The binder covers a patch of a GNAT family acetyltransferase from Lactobacillales where a helical face meets neighboring loops. Aliphatic and aromatic side chains make up much of this surface, with a few charged and polar ones among them. All structures and binding outcomes described here are computed predictions, not measurements.

Target sequence: MEIMNLAVAKKFRGQKLAQKMIAEALNWSKQVGFRRVEIGTGSTGVAQLYLYQKCGFRMTHIEQDFFVRHYEEAIIENGLVLKDMVRLAQDLV

Starting binder sequence: RDDYKVDVMWIPADDPRFAGATTPDAVYRRALEVARERFRDAEDVAVQLARRNGRPGYLVFVIR

A model of the two together, with the target as the first chain:
Amino acid sequence: MEIMNLAVAKKFRGQKLAQKMIAEALNWSKQVGFRRVEIGTGSTGVAQLYLYQKCGFRMTHIEQDFFVRHYEEAIIENGLVLKDMVRLAQDLV
Amino acid sequence: RDDYKVDVMWIPADDPRFAGATTPDAVYRRALEVARERFRDAEDVAVQLARRNGRPGYLVFVIR
Repeated sequence: MEIMNLAVAKKFRGQKLAQKMIAEALNWSKQVGFRRVEIGTGSTGVAQLYLYQKCGFRMTHIEQDFFVRHYEEAIIENGLVLKDMVRLAQDLV
Repeated sequence: RDDYKVDVMWIPADDPRFAGATTPDAVYRRALEVARERFRDAEDVAVQLARRNGRPGYLVFVIR
């Protein structure tokens, strides 16, 4: 199971809801037979990096310059130019 | 509140209920409609583009 970092929906009501959503996605992935889930997020997304690790993901590798290659305009997040994609994963037992 | 029920639906990218949904807002609105067909008490949705066995689709989080 690969979750692409392209968000379409927009109503988070807090970090408790975000954690429940990730937990339910993991539960669903296990129920349909996946043994591993992968996700990507921007290196300047400190809150997302913390949240995913709190939910049992571990960082696996960096796709350097991912946002530089795929976007014409610079993306500023948390006061920084976003350049790199951080990939995370966890095994579902 | 912190007592939300969250359910997950998978919808392939070629599902006819998403035909013509070319913007994030259009995808959101179609996802909410589909979610409410199955979960009448759905308050909201979140939609994540994902791949299942290499096939693109929508991972719809139903919040209720």

The target's helical face contributes L17, K20, M21, E24, A25 and W28, and its loops contribute M4, N5, L6, V8, K11, F12 and F34. The starting design is a 64-residue minibinder that cannot be placed reliably on the target. Every substitution is made in the binder, and each mutant is built from and compared with the best design so far.

## Mutant 1: position 43

E to D at position 43, in the second strand, leaves computed binding about level. The side chain keeps its negative charge and loses a methylene group. Neither version has a dependable placement on the target, and the starting design stays.

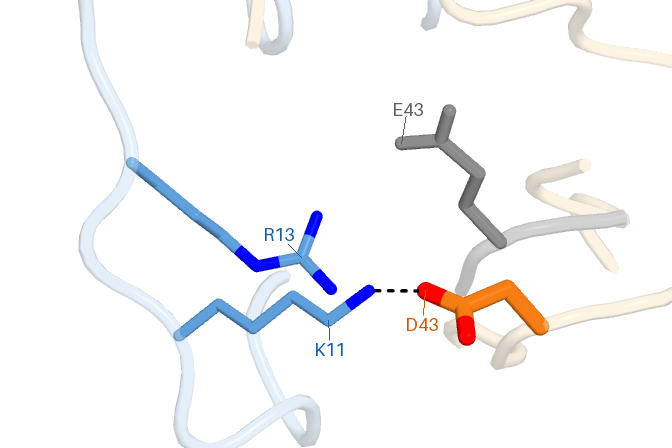
E to D at binder position 43, with the old side chain in gray, the new one in orange, and target K11 and R13 in blue. These views use one predicted model apiece and draw its polar contacts as dashes; the text follows the consensus of the predictions, so the two can differ.

## Mutant 2: positions 2 and 8

With D to H at position 2 and V to F at position 8, computed binding goes down. A loop loses an acid and the first strand gains an aromatic ring. The binder's placement remains uncertain, so contacts cannot explain the decline.

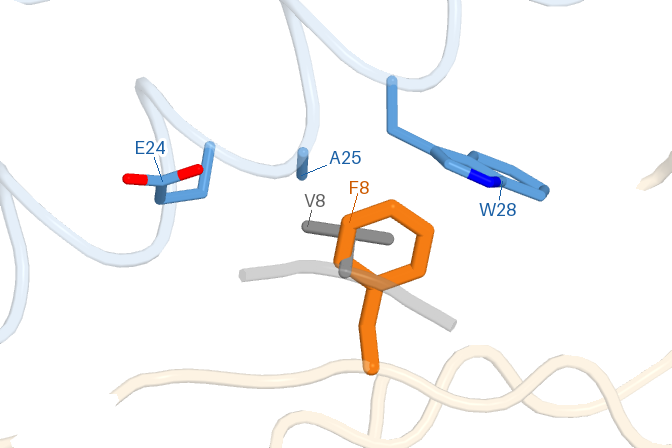
V to F at binder position 8, with target E24, A25 and W28.

## Mutant 3: positions 6 and 27

V to Y at position 6 and V to W at position 27 are together predicted to diminish binding. Large aromatics replace small branched side chains in the first strand and first helix. Without a reliable complex, the cause is unclear.

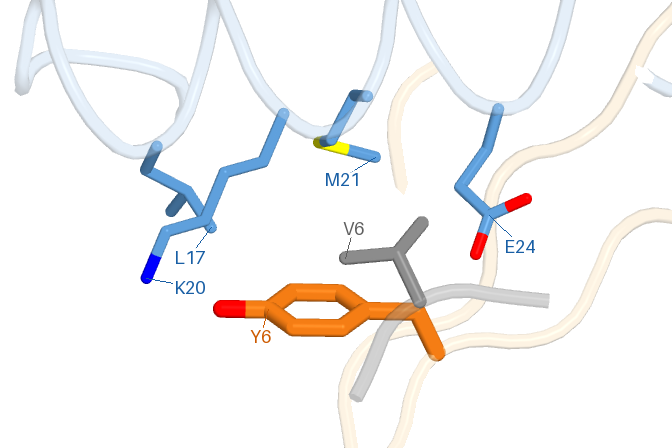
V to Y at binder position 6, with target L17, K20, M21 and E24.

## Mutant 4: positions 52 and 61

Combining R to Y at position 52 with F to L at position 61 makes little difference to computed binding. The second strand trades a charge for a ring, and the third keeps a hydrophobic side chain. The binder still has no settled position, and neither substitution is kept.

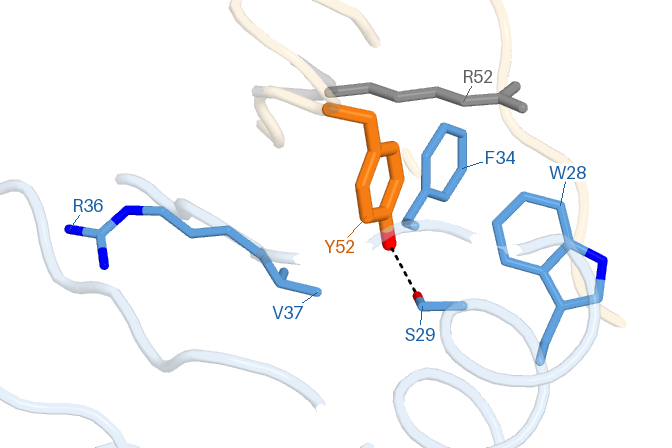
R to Y at binder position 52, with the old binder overlaid on the new pose and target W28, S29, F34, R36 and V37 drawn.

## Mutant 5: positions 44 and 59

D to L at position 44 and L to R at position 59 lower computed binding. An acid in the second strand becomes hydrophobic, while a hydrophobic residue in the third becomes charged. There are no trustworthy contacts to show which matters.

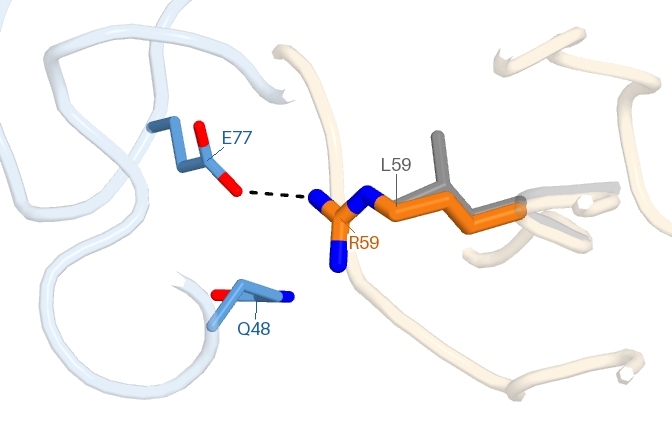
L to R at binder position 59, with the old binder overlaid on the new pose and target Q48 and E77 drawn.

## Mutant 6: positions 6 and 51

After V to N at position 6 and R to A at position 51, computed binding falls. Asparagine generally suits a strand less well than valine, but the unresolved placement and the paired substitution leave that a guess. The starting sequence remains the best design so far.

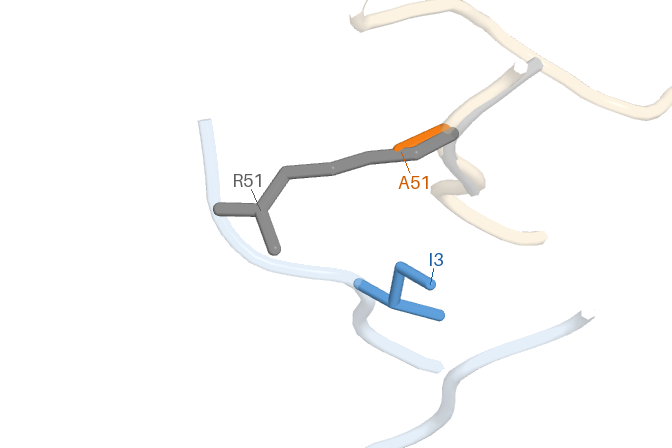
R to A at binder position 51, with the old binder overlaid on the new pose and target I3 drawn.

## Mutant 7: positions 48 and 49

Q to S at position 48 and L to P at position 49 are predicted to boost binding greatly. The binder now takes a well-defined position. In its second strand, S48 grazes target I3, N5 and L6, while P49 rests against target M4 and forms a backbone-to-backbone hydrogen bond with it.

Proline has no amide hydrogen to donate, but its carbonyl can accept a hydrogen bond, and its ring restricts the backbone. That restraint, beside a smaller neighbor, may help the strand meet the target's loop. The gain belongs to the pair, and both are carried forward.

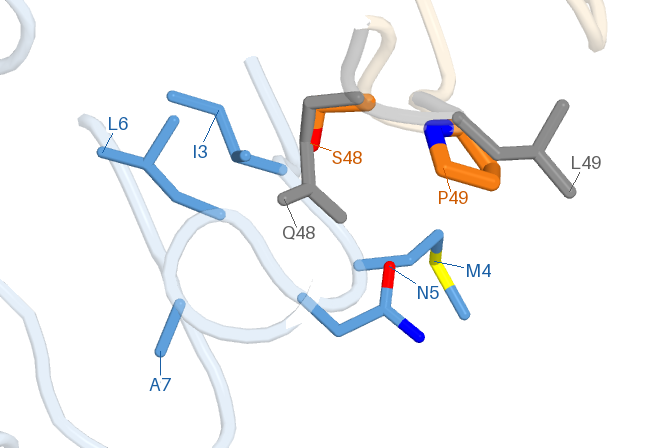
Q to S at binder position 48 and L to P at position 49, with target I3, M4, N5, L6 and A7.

## Mutant 8: positions 39 and 52

With F to Y at position 39 and R to G at position 52, computed binding goes up. Loop position 39 makes no lasting target contact in either form. Binder R52 lies against target W28 and F34, whereas G52 only brushes target M1 and F34, and binder L59 loses its packing against target M1.

Less contact can thus accompany a better prediction. Removing a long, charged side chain may ease the fit beside the target's aromatic rings, though an indirect effect of Y39 is possible. Both substitutions are kept.

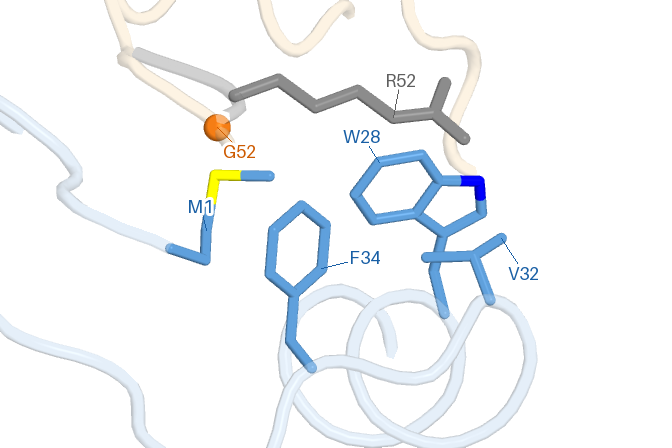
R to G at binder position 52, with target M1, W28, V32 and F34.

## Mutant 9: position 61

F to V at position 61, in the third strand, raises computed binding. The phenylalanine touches target L6, M21 and A25, while the valine reaches only M21. Elsewhere, binder V6 gains packing against target K20, and binder I63 against target M21. Binder D2 loses a backbone hydrogen bond to target K20, but binder D7 no longer sits near the like charge of target E24.

A compact, strand-favoring side chain plausibly lets the whole sheet settle better against the helix. This mutant becomes the best design so far.

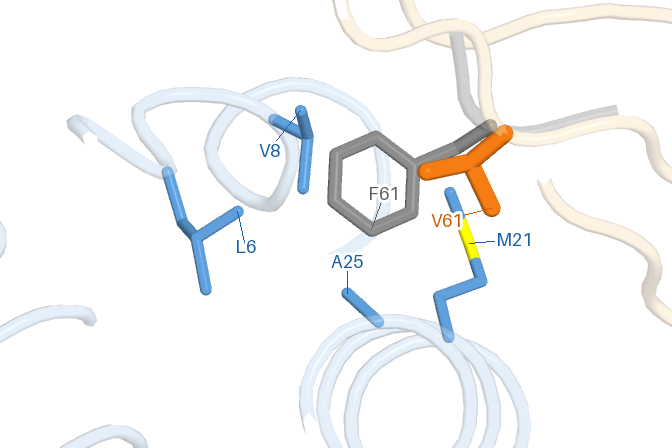
F to V at binder position 61, with target L6, V8, M21 and A25.

## Mutant 10: positions 6 and 53

V to F at position 6 and N to E at position 53 send computed binding sharply down. Binder F6 keeps the valine's contacts with target K20, M21 and E24 and adds L17. In a binder loop, E53 presses on target F34, which the asparagine only skims.

However, binder Y4 loses its backbone hydrogen bond to target K20, and binder I63 leaves target L17. The new ring may displace its neighbors, or the acid may suit an aromatic surface poorly. Neither is kept.

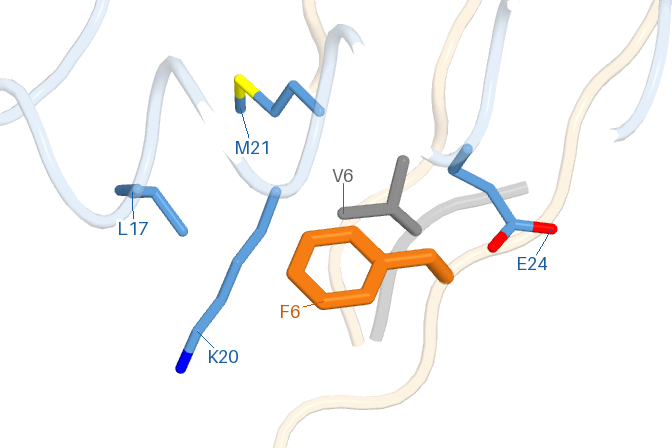
V to F at binder position 6, with target L17, K20, M21 and E24.

## Mutant 11: positions 2 and 52

D to K at position 2 and G to M at position 52 are predicted to diminish binding greatly. Position 2 has no steady partner before or after, while M52 reaches target F34 and V37, and the binder shifts.

Binder V8 gains packing with target A25 and a backbone hydrogen bond to target W28, and binder W10 meets target F34. In exchange, binder V6 leaves target M21, binder L59 leaves target W28, and binder S48 loses its hydrogen bond to the backbone of target N5. The new contacts apparently do not make up for the old, and the mutant is dropped.

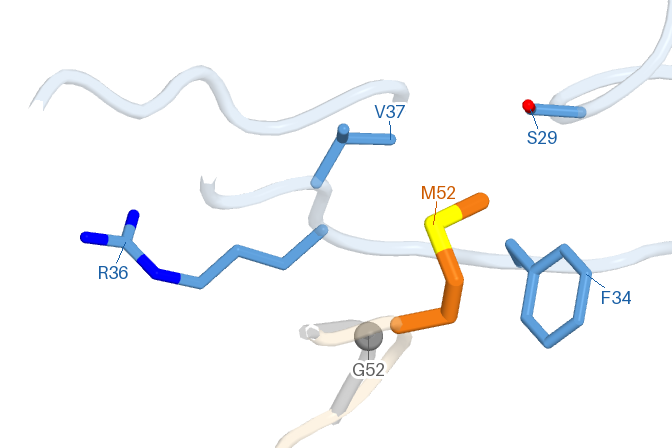
G to M at binder position 52, with the old binder overlaid on the new pose and target S29, F34, R36 and V37 drawn.

## Mutant 12: position 61

With V to K at position 61, computed binding drops steeply. The lysine keeps contact with target M21 and adds target L6, but both are hydrophobic. The likely cost is drawing a charge out of water without an opposite charge to meet it. Valine stays.

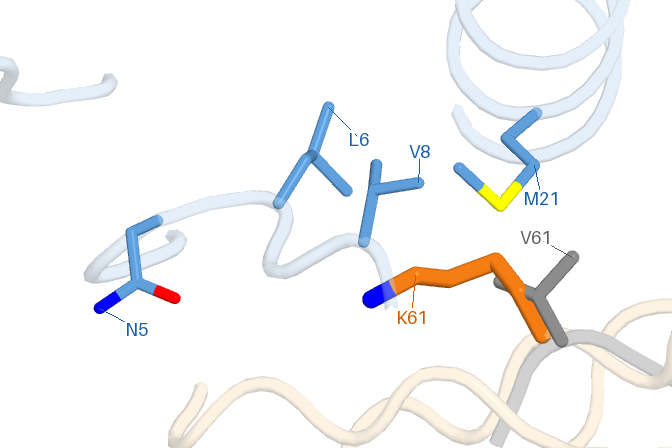
V to K at binder position 61, with target N5, L6, V8 and M21.

## Mutant 13: positions 4 and 52

Y to L at position 4 and G to W at position 52 cause a large fall in computed binding. Beforehand, binder loop residue Y4 lies against target L17 and makes a backbone hydrogen bond to target K20, while G52 grazes target F34. Afterward, the binder cannot be placed reliably. Either the lost tyrosine ring or the added tryptophan bulk could be responsible.

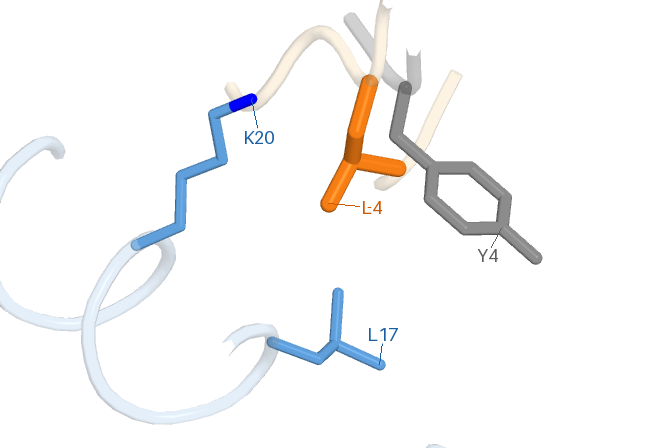
Y to L at binder position 4, with target L17 and K20.

## Mutant 14: position 52

G to F at position 52 is predicted to diminish binding severely. The ring packs against target F34 more fully than glycine can, but binder S48 loses its hydrogen bond to the backbone of target N5. That bond also disappears in the mutant carrying M52. Here the substitution is isolated, suggesting that bulk at this position, or the loss of glycine's flexibility, disturbs the strand's fit. Glycine stays.

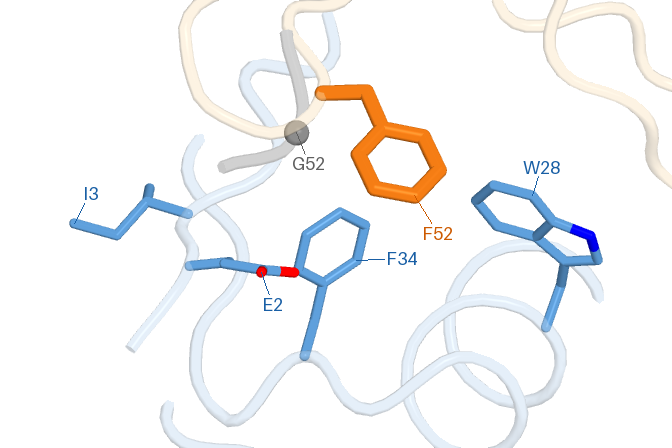
G to F at binder position 52, with target E2, I3, W28 and F34.

## Mutant 15: position 46

After A to K at position 46, in the second strand, computed binding goes down. The alanine lightly touches target V8, F12 and M21, while the lysine lies against M21. Binder Y4 gains a hydrogen bond to target R13, but binder D44 loses its salt bridge with target K11. A long cation probably suits this hydrophobic spot poorly and may upset the nearby charge pair.

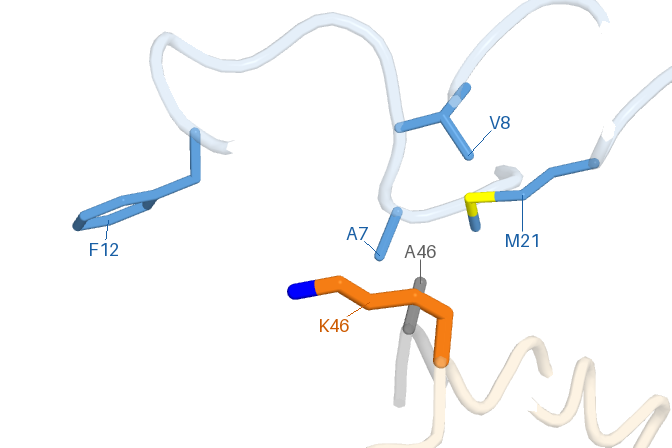
A to K at binder position 46, with target A7, V8, F12 and M21.

## Mutant 16: positions 59 and 63

L to M at position 59 and I to Q at position 63 greatly reduce computed binding. In the third strand, binder L59 normally covers target W28, and binder I63 nestles among target F12, L17 and M21. The mutant has no dependable placement. A polar amide in that hydrophobic cluster is a plausible cause, though the more flexible methionine may contribute.

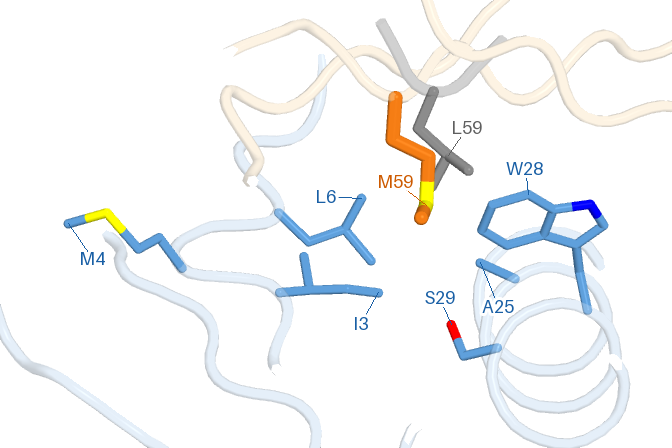
L to M at binder position 59, with target I3, M4, L6, A25, W28 and S29.

## Mutant 17: positions 45 and 59

With V to T at position 45 and L to V at position 59, computed binding declines. In the second strand, binder V45 skims target K11 and F12, and T45 only F12. Binder V59 gives up the leucine's packing against target W28 and merely grazes target M1 and I3. Valine may be too short here, although its effect is not isolated.

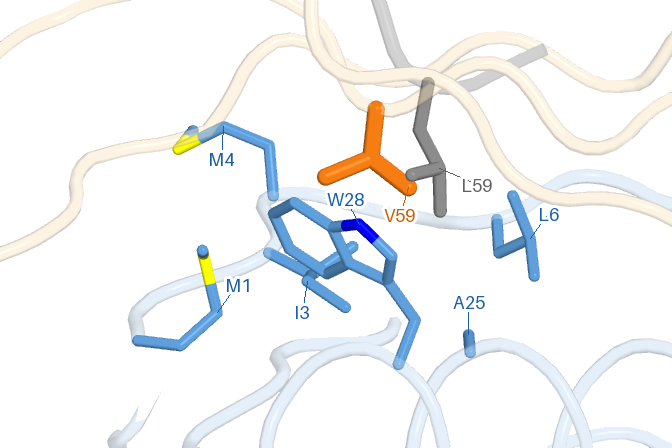
L to V at binder position 59, with target M1, I3, M4, L6, A25 and W28.

## Mutant 18: positions 47 and 59

V to N at position 47 and L to Q at position 59 are predicted to diminish binding sharply. The binder's placement again becomes uncertain. Glutamine puts a polar group where leucine meets target W28. Binder V47 has no steady target contact, so any harm from asparagine might come through a less stable second strand.

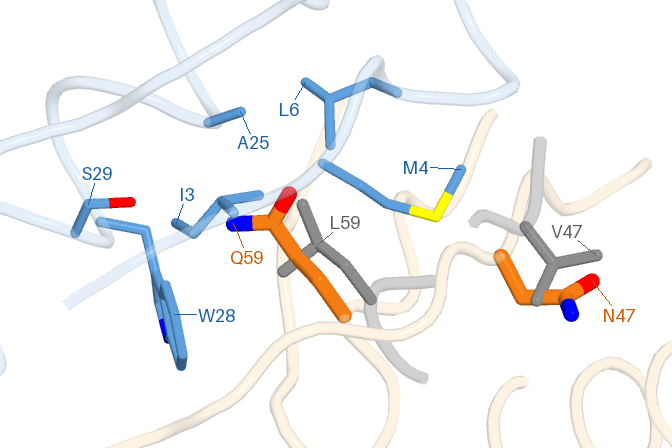
L to Q at binder position 59 and V to N at position 47, with target I3, M4, L6, A25, W28 and S29.

## The resulting design

Mutant 9 is the best design overall, with computed binding far above the start and a confidently predicted interface. It carries F to Y at position 39, Q to S at 48, L to P at 49, R to G at 52 and F to V at 61.

Final binder sequence: RDDYKVDVMWIPADDPRFAGATTPDAVYRRALEVARERYRDAEDVAVSPARGNGRPGYLVVVIR

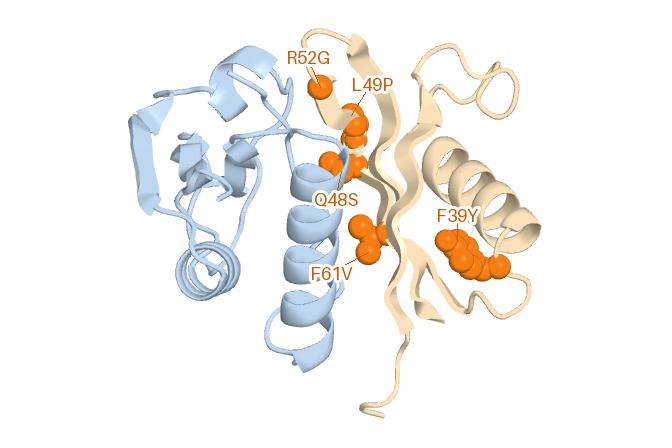
The final complex, with the target in pale blue, the binder in pale orange, and side chains that differ from the start as orange spheres.

The predictions favor a sheet that lays hydrophobic side chains along the target's helix. Binder V8, W10 and L59 gather around target W28, with V8 also touching target E24. Binder V6, V61 and I63 cover target M21, with I63 extending to target F12 and L17. Compact valine suits position 61, while the support for valine at 6, leucine at 59 and isoleucine at 63 comes from paired substitutions.

Around this core, the predictions favor a tyrosine at binder position 4 beside target L17 and K20, an acid at 44 paired with target K11, and a serine at 48 bonded to the backbone of target N5, together with proline at 49 and glycine at 52. They disfavor bulk at 52, lysine at 46 or 61, and mutants that put polar residues on the third strand's hydrophobic face. A larger side chain that adds local contact tends to fare poorly when the binder loses hydrogen bonds or packing elsewhere.